The target was the OB domain-containing protein from Hadesarchaea archaeon.

Target sequence: MHRRERRPAVEKRIRDLGLEDTWVRVVGTVTKKGEADFLLQDGEGDTITVFVDEPELLSEVREGSKVRVFGTHLRDGERREIRAEIVQNLKGLDLKLYREAIEEMEKLRKAAGLT

Starting nanobody, numbered sequentially along the chain: QVQLQESGGGLVQAGGSLRLSCAASAAVTGFLYYGWYRQAPGKERAAAAAADDVGDPVAADSVKGRFTISRDNAKNTVYLQMNSLKPEDTAVYYCAALPVNYPTEFYWGQGTQVTVSS

Predicted starting complex, target first:
Amino acid sequence: MHRRERRPAVEKRIRDLGLEDTWVRVVGTVTKKGEADFLLQDGEGDTITVFVDEPELLSEVREGSKVRVFGTHLRDGERREIRAEIVQNLKGLDLKLYREAIEEMEKLRKAAGLT
Amino acid sequence: QVQLQESGGGLVQAGGSLRLSCAASAAVTGFLYYGWYRQAPGKERAAAAAADDVGDPVAADSVKGRFTISRDNAKNTVYLQMNSLKPEDTAVYYCAALPVNYPTEFYWGQGTQVTVSS
């Protein structure tokens, strides 16, 4: 119960990911897809390389796909990588709507922090 | 094709509790985001509580500690538990969601009236 449920995956912009952000989730557009990896670009235009252990996780993922990845954030110098355990194809996702949802939750968190 | 239906509103005395429900049609297989919004007379609709499918729920400061948002995946239903109700909580409450399998627009319920008398 307590191991994987101890902390939810951290959702941040790629540019905001730090060394302490080890279990993460990122939403973006797939670019430069390989058999077991791809480049993920978020709404800010920043990129991060995503690897999967099992290529079948990418079987319905193509360049241009909108995806959410959950995985381990790794940093090797200036290179940032995610070793993804889950890749969700969010076919049809409007990234603007997703950003609006995240912003609404951020507003609620900030209001709560002021008191 | 996606329908959200609120229930559980009504008249309650200050200090009381209500539990709102929002049932999603069977076409929905999960939520990227879900929230409860409220619109008091003369005010703009505002979020009271929200959650996504993986993170901690959040609530507006005015209801923090009193309102709890939750979800029952088996019933495809979202809840708002409202405790220690105040007259200021009087509003129409709306359920809103961004479903995983229909992520091209937000879906809204029709609203349910909550009236808190002193």

All structures and binding outcomes described here were computed predictions, not laboratory measurements.

The first variant carried D53Q in the binder's CDR2, where D53 formed a salt bridge with R68 on a target strand. The replacement was predicted to be very harmful, and the binder could no longer be placed reliably on the target. Glutamine is polar but uncharged, so the pairing with arginine probably depended on the negative charge. The starting design remained the parent, the design on which the next variant was built.

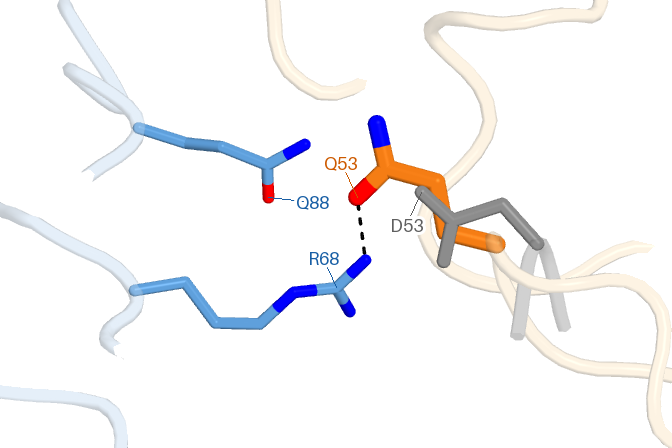
D53Q is shown near target R68 and Q88, with the old side chain in gray, the new one in orange and target residues in blue. Only one of the repeated predictions is pictured each time, with dashes for its possible hydrogen bonds; only those that persist from model to model count as bonds in the text.

L32V shortened a CDR1 residue that only grazed target R68 and L93. This variant underperformed the parent in silico and was set aside. It yielded no dependable binding geometry, and the faint original contacts did little to explain the loss. Valine branches closer to the backbone than leucine does, which may have affected the shape of the loop.

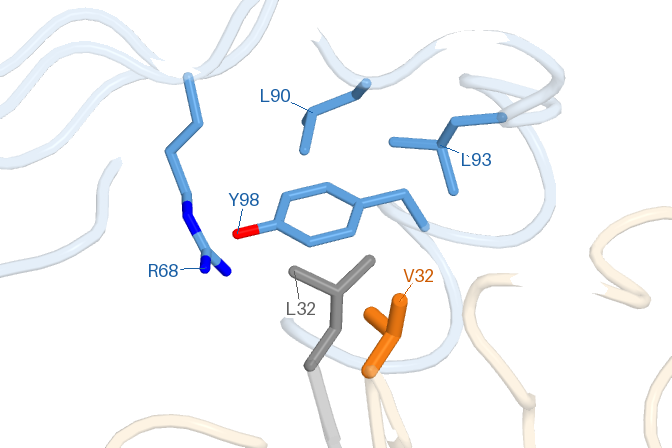
L32V is shown with target R68, L90, L93 and Y98.

In CDR2, V58A trimmed a side chain that lay against the target's helical residues M105, L108 and R109. The modelled interface improved, and the variant became the parent. A58 retained only the contact with L108. Elsewhere, binder L32 and L98 gained packing against target L93 and L97, respectively, while binder T104 lost its contact with target G92. The smaller residue may have let the nanobody settle into a better overall fit, even though it touched less of the target itself.

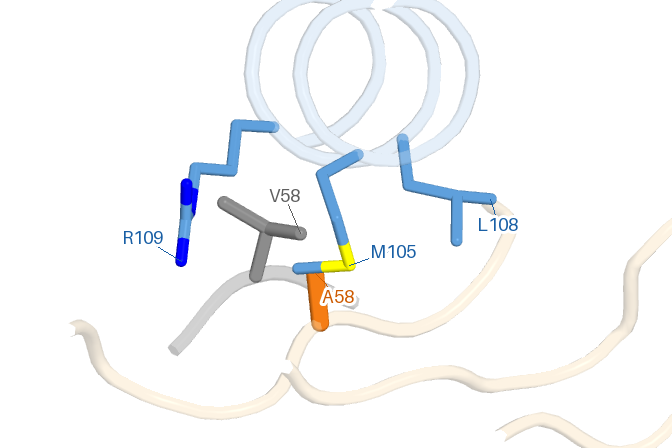
V58A is shown beside target M105, L108 and R109.

At the same position, A58W exchanged the methyl group resting on target L108 for an indole ring system. It was predicted to destabilize the complex severely. No convincing bound arrangement emerged, most likely because tryptophan needed more room than the neighboring helix allowed. A58 was kept.

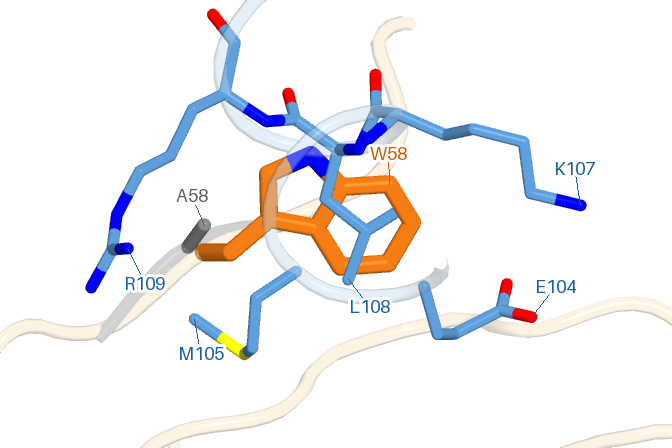
A58W is overlaid on the parent's pose, with target E104, M105, K107, L108 and R109.

V54G removed a CDR2 side chain that sat against R25 and F70 on the target's strands. The modelled interface deteriorated, so valine stayed. Glycine made only glancing contact with target P8, A9 and R25. The likely cost was the loss of nonpolar packing on the F70 ring, perhaps together with greater flexibility in the loop.

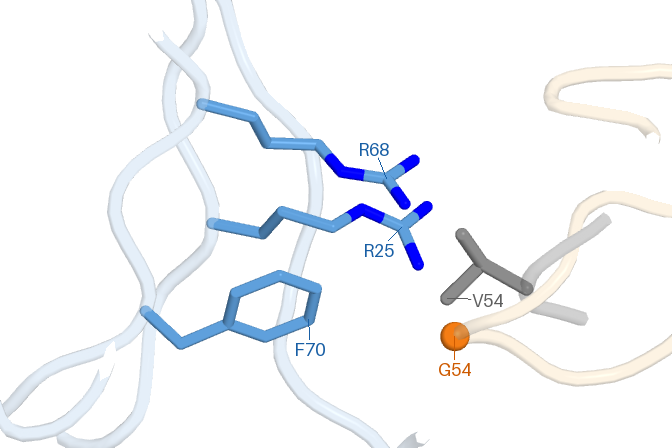
V54G is shown with target R25, R68 and F70.

In CDR3, T104S took a methyl group from a residue that just brushed target D94 and L97. The replacement was predicted to be helpful and joined V58A in the parent. S104 nestled against target loop residues L93 and D94 and formed a hydrogen bond to the D94 backbone. Threonine and serine both carry a hydroxyl, but the slimmer serine apparently could bring it close enough to use.

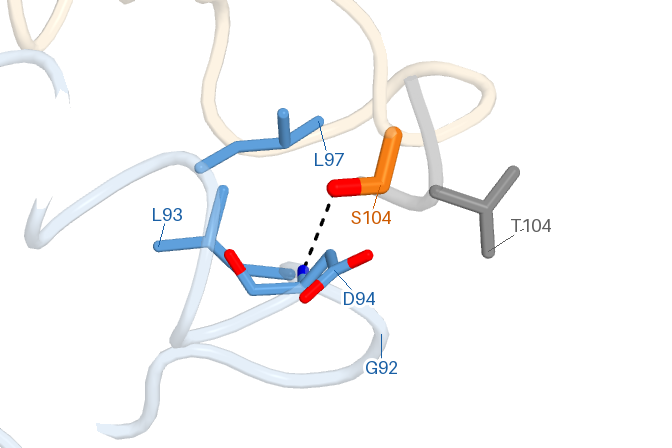
T104S is shown beside target G92, L93, D94 and L97.

Y33F removed the hydroxyl from a CDR1 tyrosine that leaned on target A101, E104 and M105. It was predicted to be harmless, with no clear benefit, and the parent kept Y33. Phenylalanine touched the same helical residues, and binder A58 picked up a contact with target R109. This suggested that the ring did the useful work at position 33 and that the hydroxyl was dispensable.

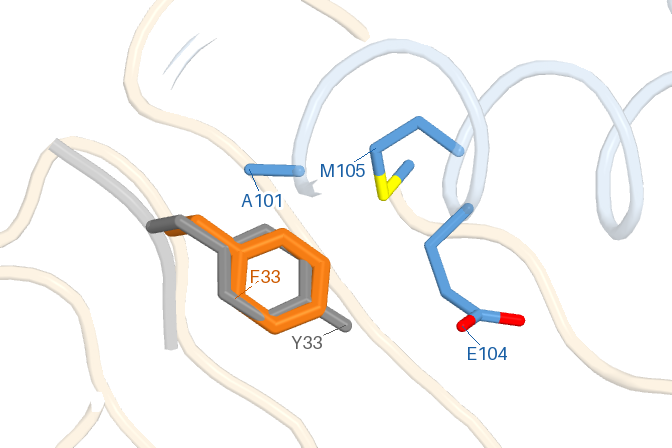
Y33F is shown against target A101, E104 and M105.

D53S put a small hydroxyl-bearing side chain in place of the CDR2 aspartate paired with target R68. In silico, the variant underperformed the parent by a wide margin and was dropped. Its position on the target was left uncertain. Serine and glutamine differ in size but are both neutral, which strengthened the inference that this site needed a negative charge.

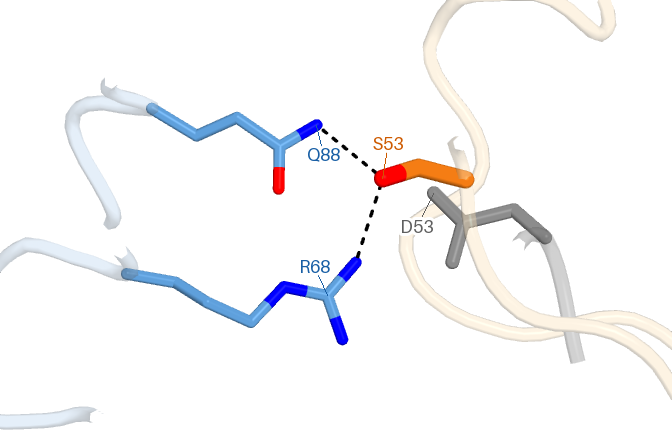
D53S is shown near target R68 and Q88.

The next replacement, L98D, changed a CDR3 leucine in contact with target L93 and L97. The prediction was a strongly destabilized complex, for which no trustworthy arrangement was found. Burying a carboxylate among leucines strips it of water without supplying a charged partner, a plausible reason for the loss. The binder retained L98.

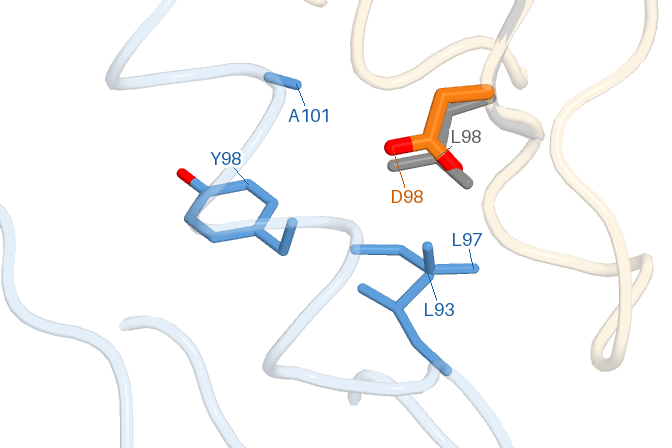
L98D is overlaid on the parent's pose, with target L93, L97, Y98 and A101.

Y33R placed a long, positively charged side chain where the CDR1 ring met target A101, E104 and M105. It was predicted to be highly harmful and was not carried forward. The model could not settle on how this variant would bind. Although target E104 offered a possible charge partner, a flexible arginine was probably a poor substitute for a ring on the nonpolar surface of A101 and M105.

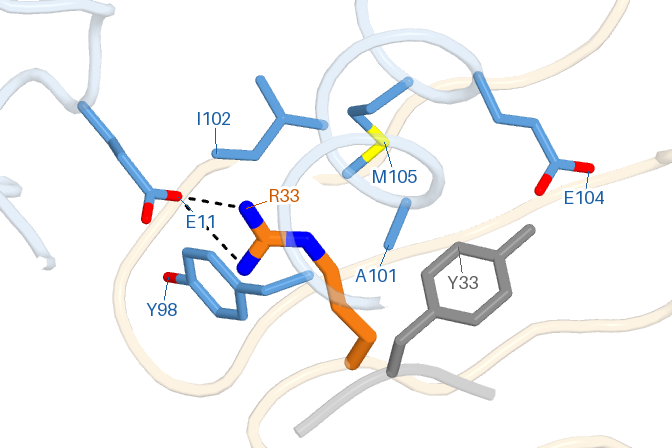
Y33R is shown with target E11, Y98, A101, I102, E104 and M105.

N101E introduced a negative charge at a CDR3 position that lightly touched target K91. The modelled interface was about as good as before, and the parent was unchanged. The glutamate found no consistent partner, although binder D52 gained a salt bridge with target R109. The new side chain may simply have stayed in the solvent, since opposite charges on a protein surface do not necessarily pair.

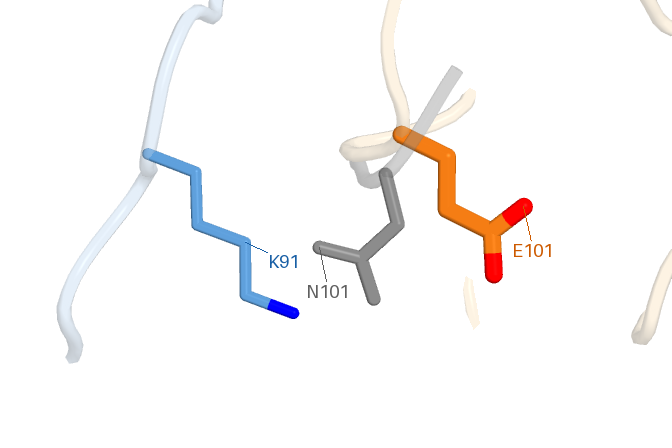
N101E is shown near target K91.

With Y33H, a smaller, more polar ring replaced the CDR1 tyrosine lying on target A101, E104 and M105. This variant roughly matched the parent in silico and did not displace it. Histidine kept the packing on A101 and M105 but not on E104, while binder N101 gained a hydrogen bond to target K91. Together with the phenylalanine result, this pointed to a flat ring covering A101 and M105 as the important feature.

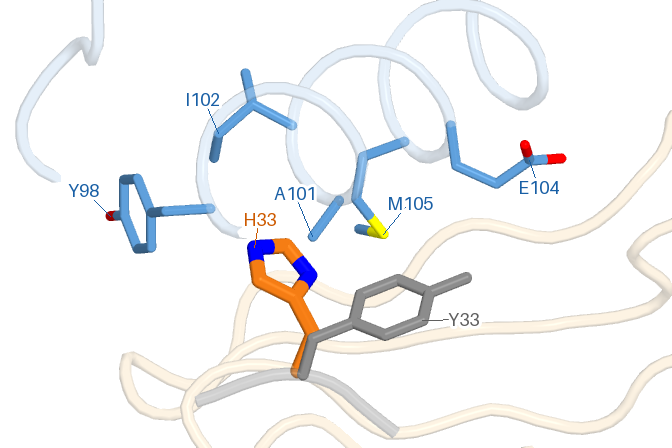
Y33H is shown with target Y98, A101, I102, E104 and M105.

S104I replaced the CDR3 serine that fitted against target L93 and D94 and hydrogen-bonded to the D94 backbone. The modelled interface deteriorated sharply, and serine was retained. Isoleucine contacted target G92 and L93 instead, the hydrogen bond disappeared, and binder L98 lost its packing on L93. The branched, nonpolar side chain seemed both to remove a polar anchor and to disturb the fit of nearby residues.

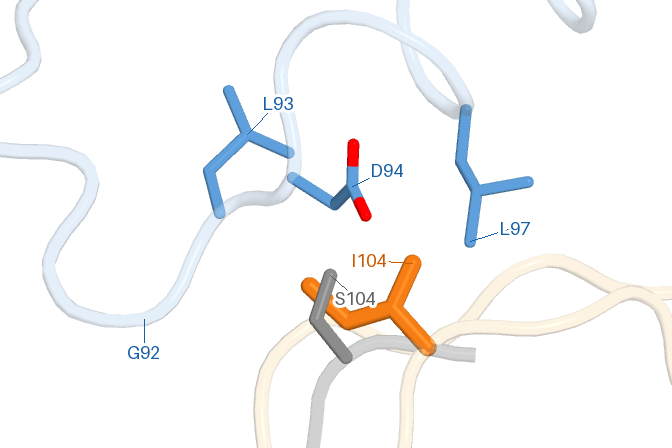
S104I is shown beside target G92, L93, D94 and L97.

Further along CDR3, F106I changed an aromatic residue that spanned target L97, E100 and A101. The replacement was predicted to be harmful and was discarded. Isoleucine scarcely reached L97. Binder L98 also lost its packing on target L93 and L97, as did framework residue Y37 on target E104, and new contacts from binder P103 to target G92 and L93 did not compensate. The broad phenyl ring probably helped seat the nanobody along the helix in a way that hydrophobicity alone could not.

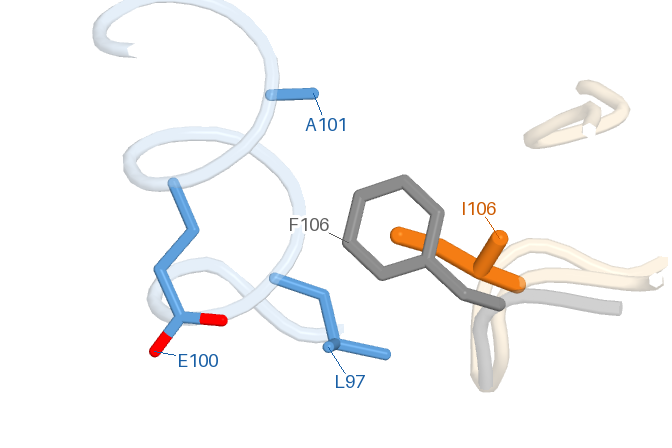
F106I is shown against target L97, E100 and A101.

Y33N substituted a short amide for the CDR1 ring that covered target A101, E104 and M105. It was predicted to destabilize the complex, so Y33 stayed. Asparagine packed only against A101. Binder L32 and L98 lost their hold on target L93, and binder Y37 lost its contact with target E104. In exchange, binder L98 met target Y98, while binder P103 touched target L93 and made a backbone-to-backbone hydrogen bond with D94. Without a ring at position 33, the interface appeared to shift into a less favorable arrangement.

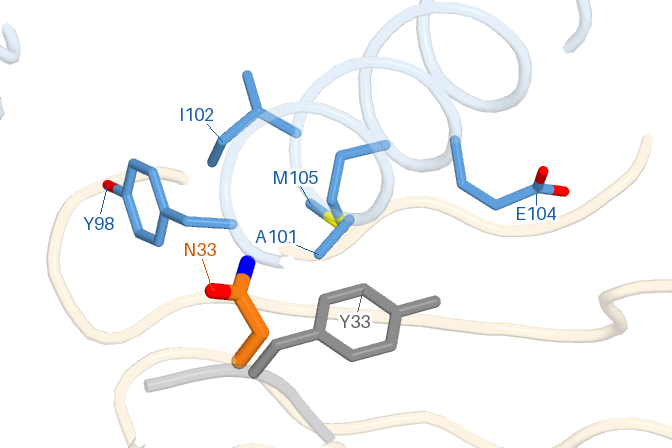
Y33N is shown with target Y98, A101, I102, E104 and M105.

S104A removed the hydroxyl from the CDR3 serine, which touched target L93 and D94 and bonded to the latter's backbone. The variant underperformed in silico and was not adopted. Alanine preserved the packing but lacked the hydrogen bond, and a new salt bridge between binder D52 and target R109 did not make up the difference. Because the local packing survived, the comparison suggested that the hydroxyl itself contributed.

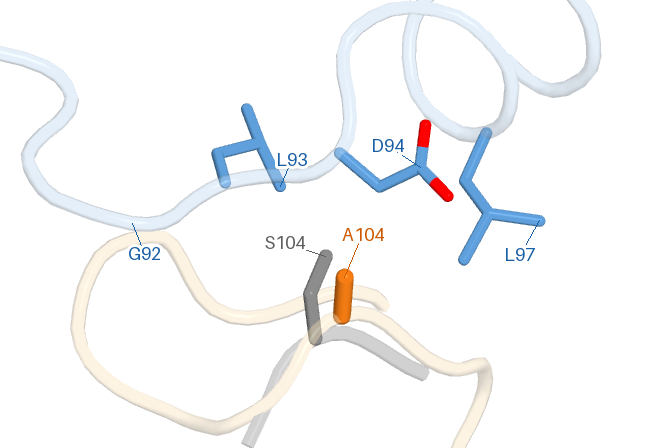
S104A is shown beside target G92, L93, D94 and L97.

S104Y offered a hydroxyl on an aromatic ring at the same site, where serine engaged target L93 and D94. This was predicted to be very harmful, leaving the parent as it was. Tyrosine merely skimmed target G92 and L97, the hydrogen bond to D94 was gone, and binder Y37 no longer rested on target E104. A hydroxyl seemed useful here only on a side chain small enough to tuck against the target loop.

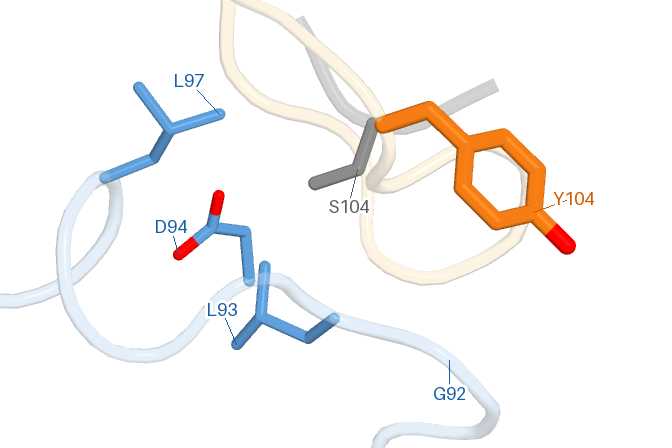
S104Y is shown with target G92, L93, D94 and L97.

V100L lengthened a CDR3 side chain that touched L90 in a target loop. The replacement was predicted to stabilize the complex and was carried forward. Leucine packed against the same target residue, so no new partner accounted for the gain. Its longer reach may have allowed a snugger hydrophobic fit.

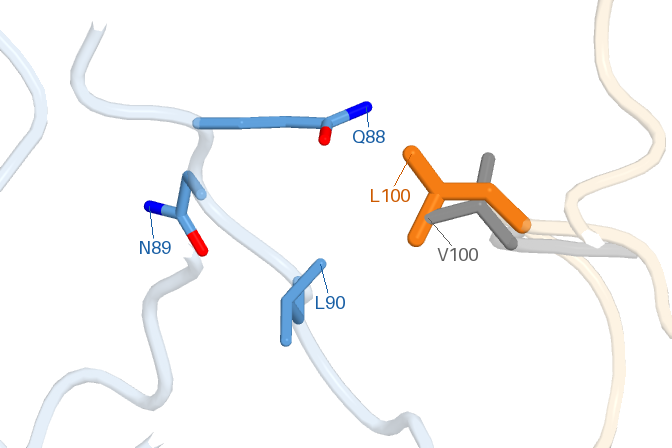
V100L is shown near target Q88, N89 and L90.

The best design overall combined V58A, T104S and V100L. It far outperformed the starting nanobody in silico, although its interface was predicted with only moderate confidence.

Final sequence: QVQLQESGGGLVQAGGSLRLSCAASAAVTGFLYYGWYRQAPGKERAAAAAADDVGDPAAADSVKGRFTISRDNAKNTVYLQMNSLKPEDTAVYYCAALPLNYPSEFYWGQGTQVTVSS

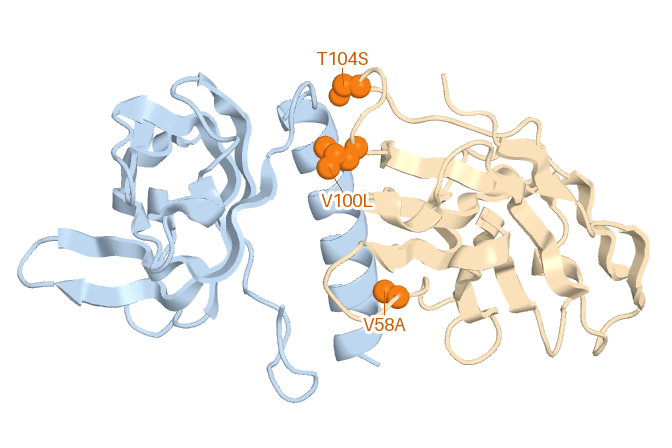
The whole final complex is shown with the target in pale blue, the binder in pale orange and the side chains from V58A, T104S and V100L as orange spheres.

Against this target, the predictions favored a binder that brought acidic residues to the arginines and well-fitted nonpolar groups to the helical surface and the loop before it. In CDR2 of the final model, D53 paired with target R68, D52 paired with target R25 and R109, and V54 covered target R25 and F70. Along the helix, the preference was for a ring at binder position 33 (tyrosine, phenylalanine or histidine), phenylalanine at 106, and a small alanine at 58 facing target L108.

Around the target loop, the models favored leucines at binder positions 32, 98 and 100, which together met target L90, L93, L97 and Y98. Binder position 104 did best with serine, which was compact and could hydrogen-bond to the target's D94 backbone, whereas position 101 accepted either asparagine or glutamate. The binder changes to avoid, as far as these predictions went, were neutralizing D53, putting a charge at 98, adding bulk at 58 or 104, removing the hydroxyl at 104, giving up the rings at 33 or 106, and shortening L32 or V54.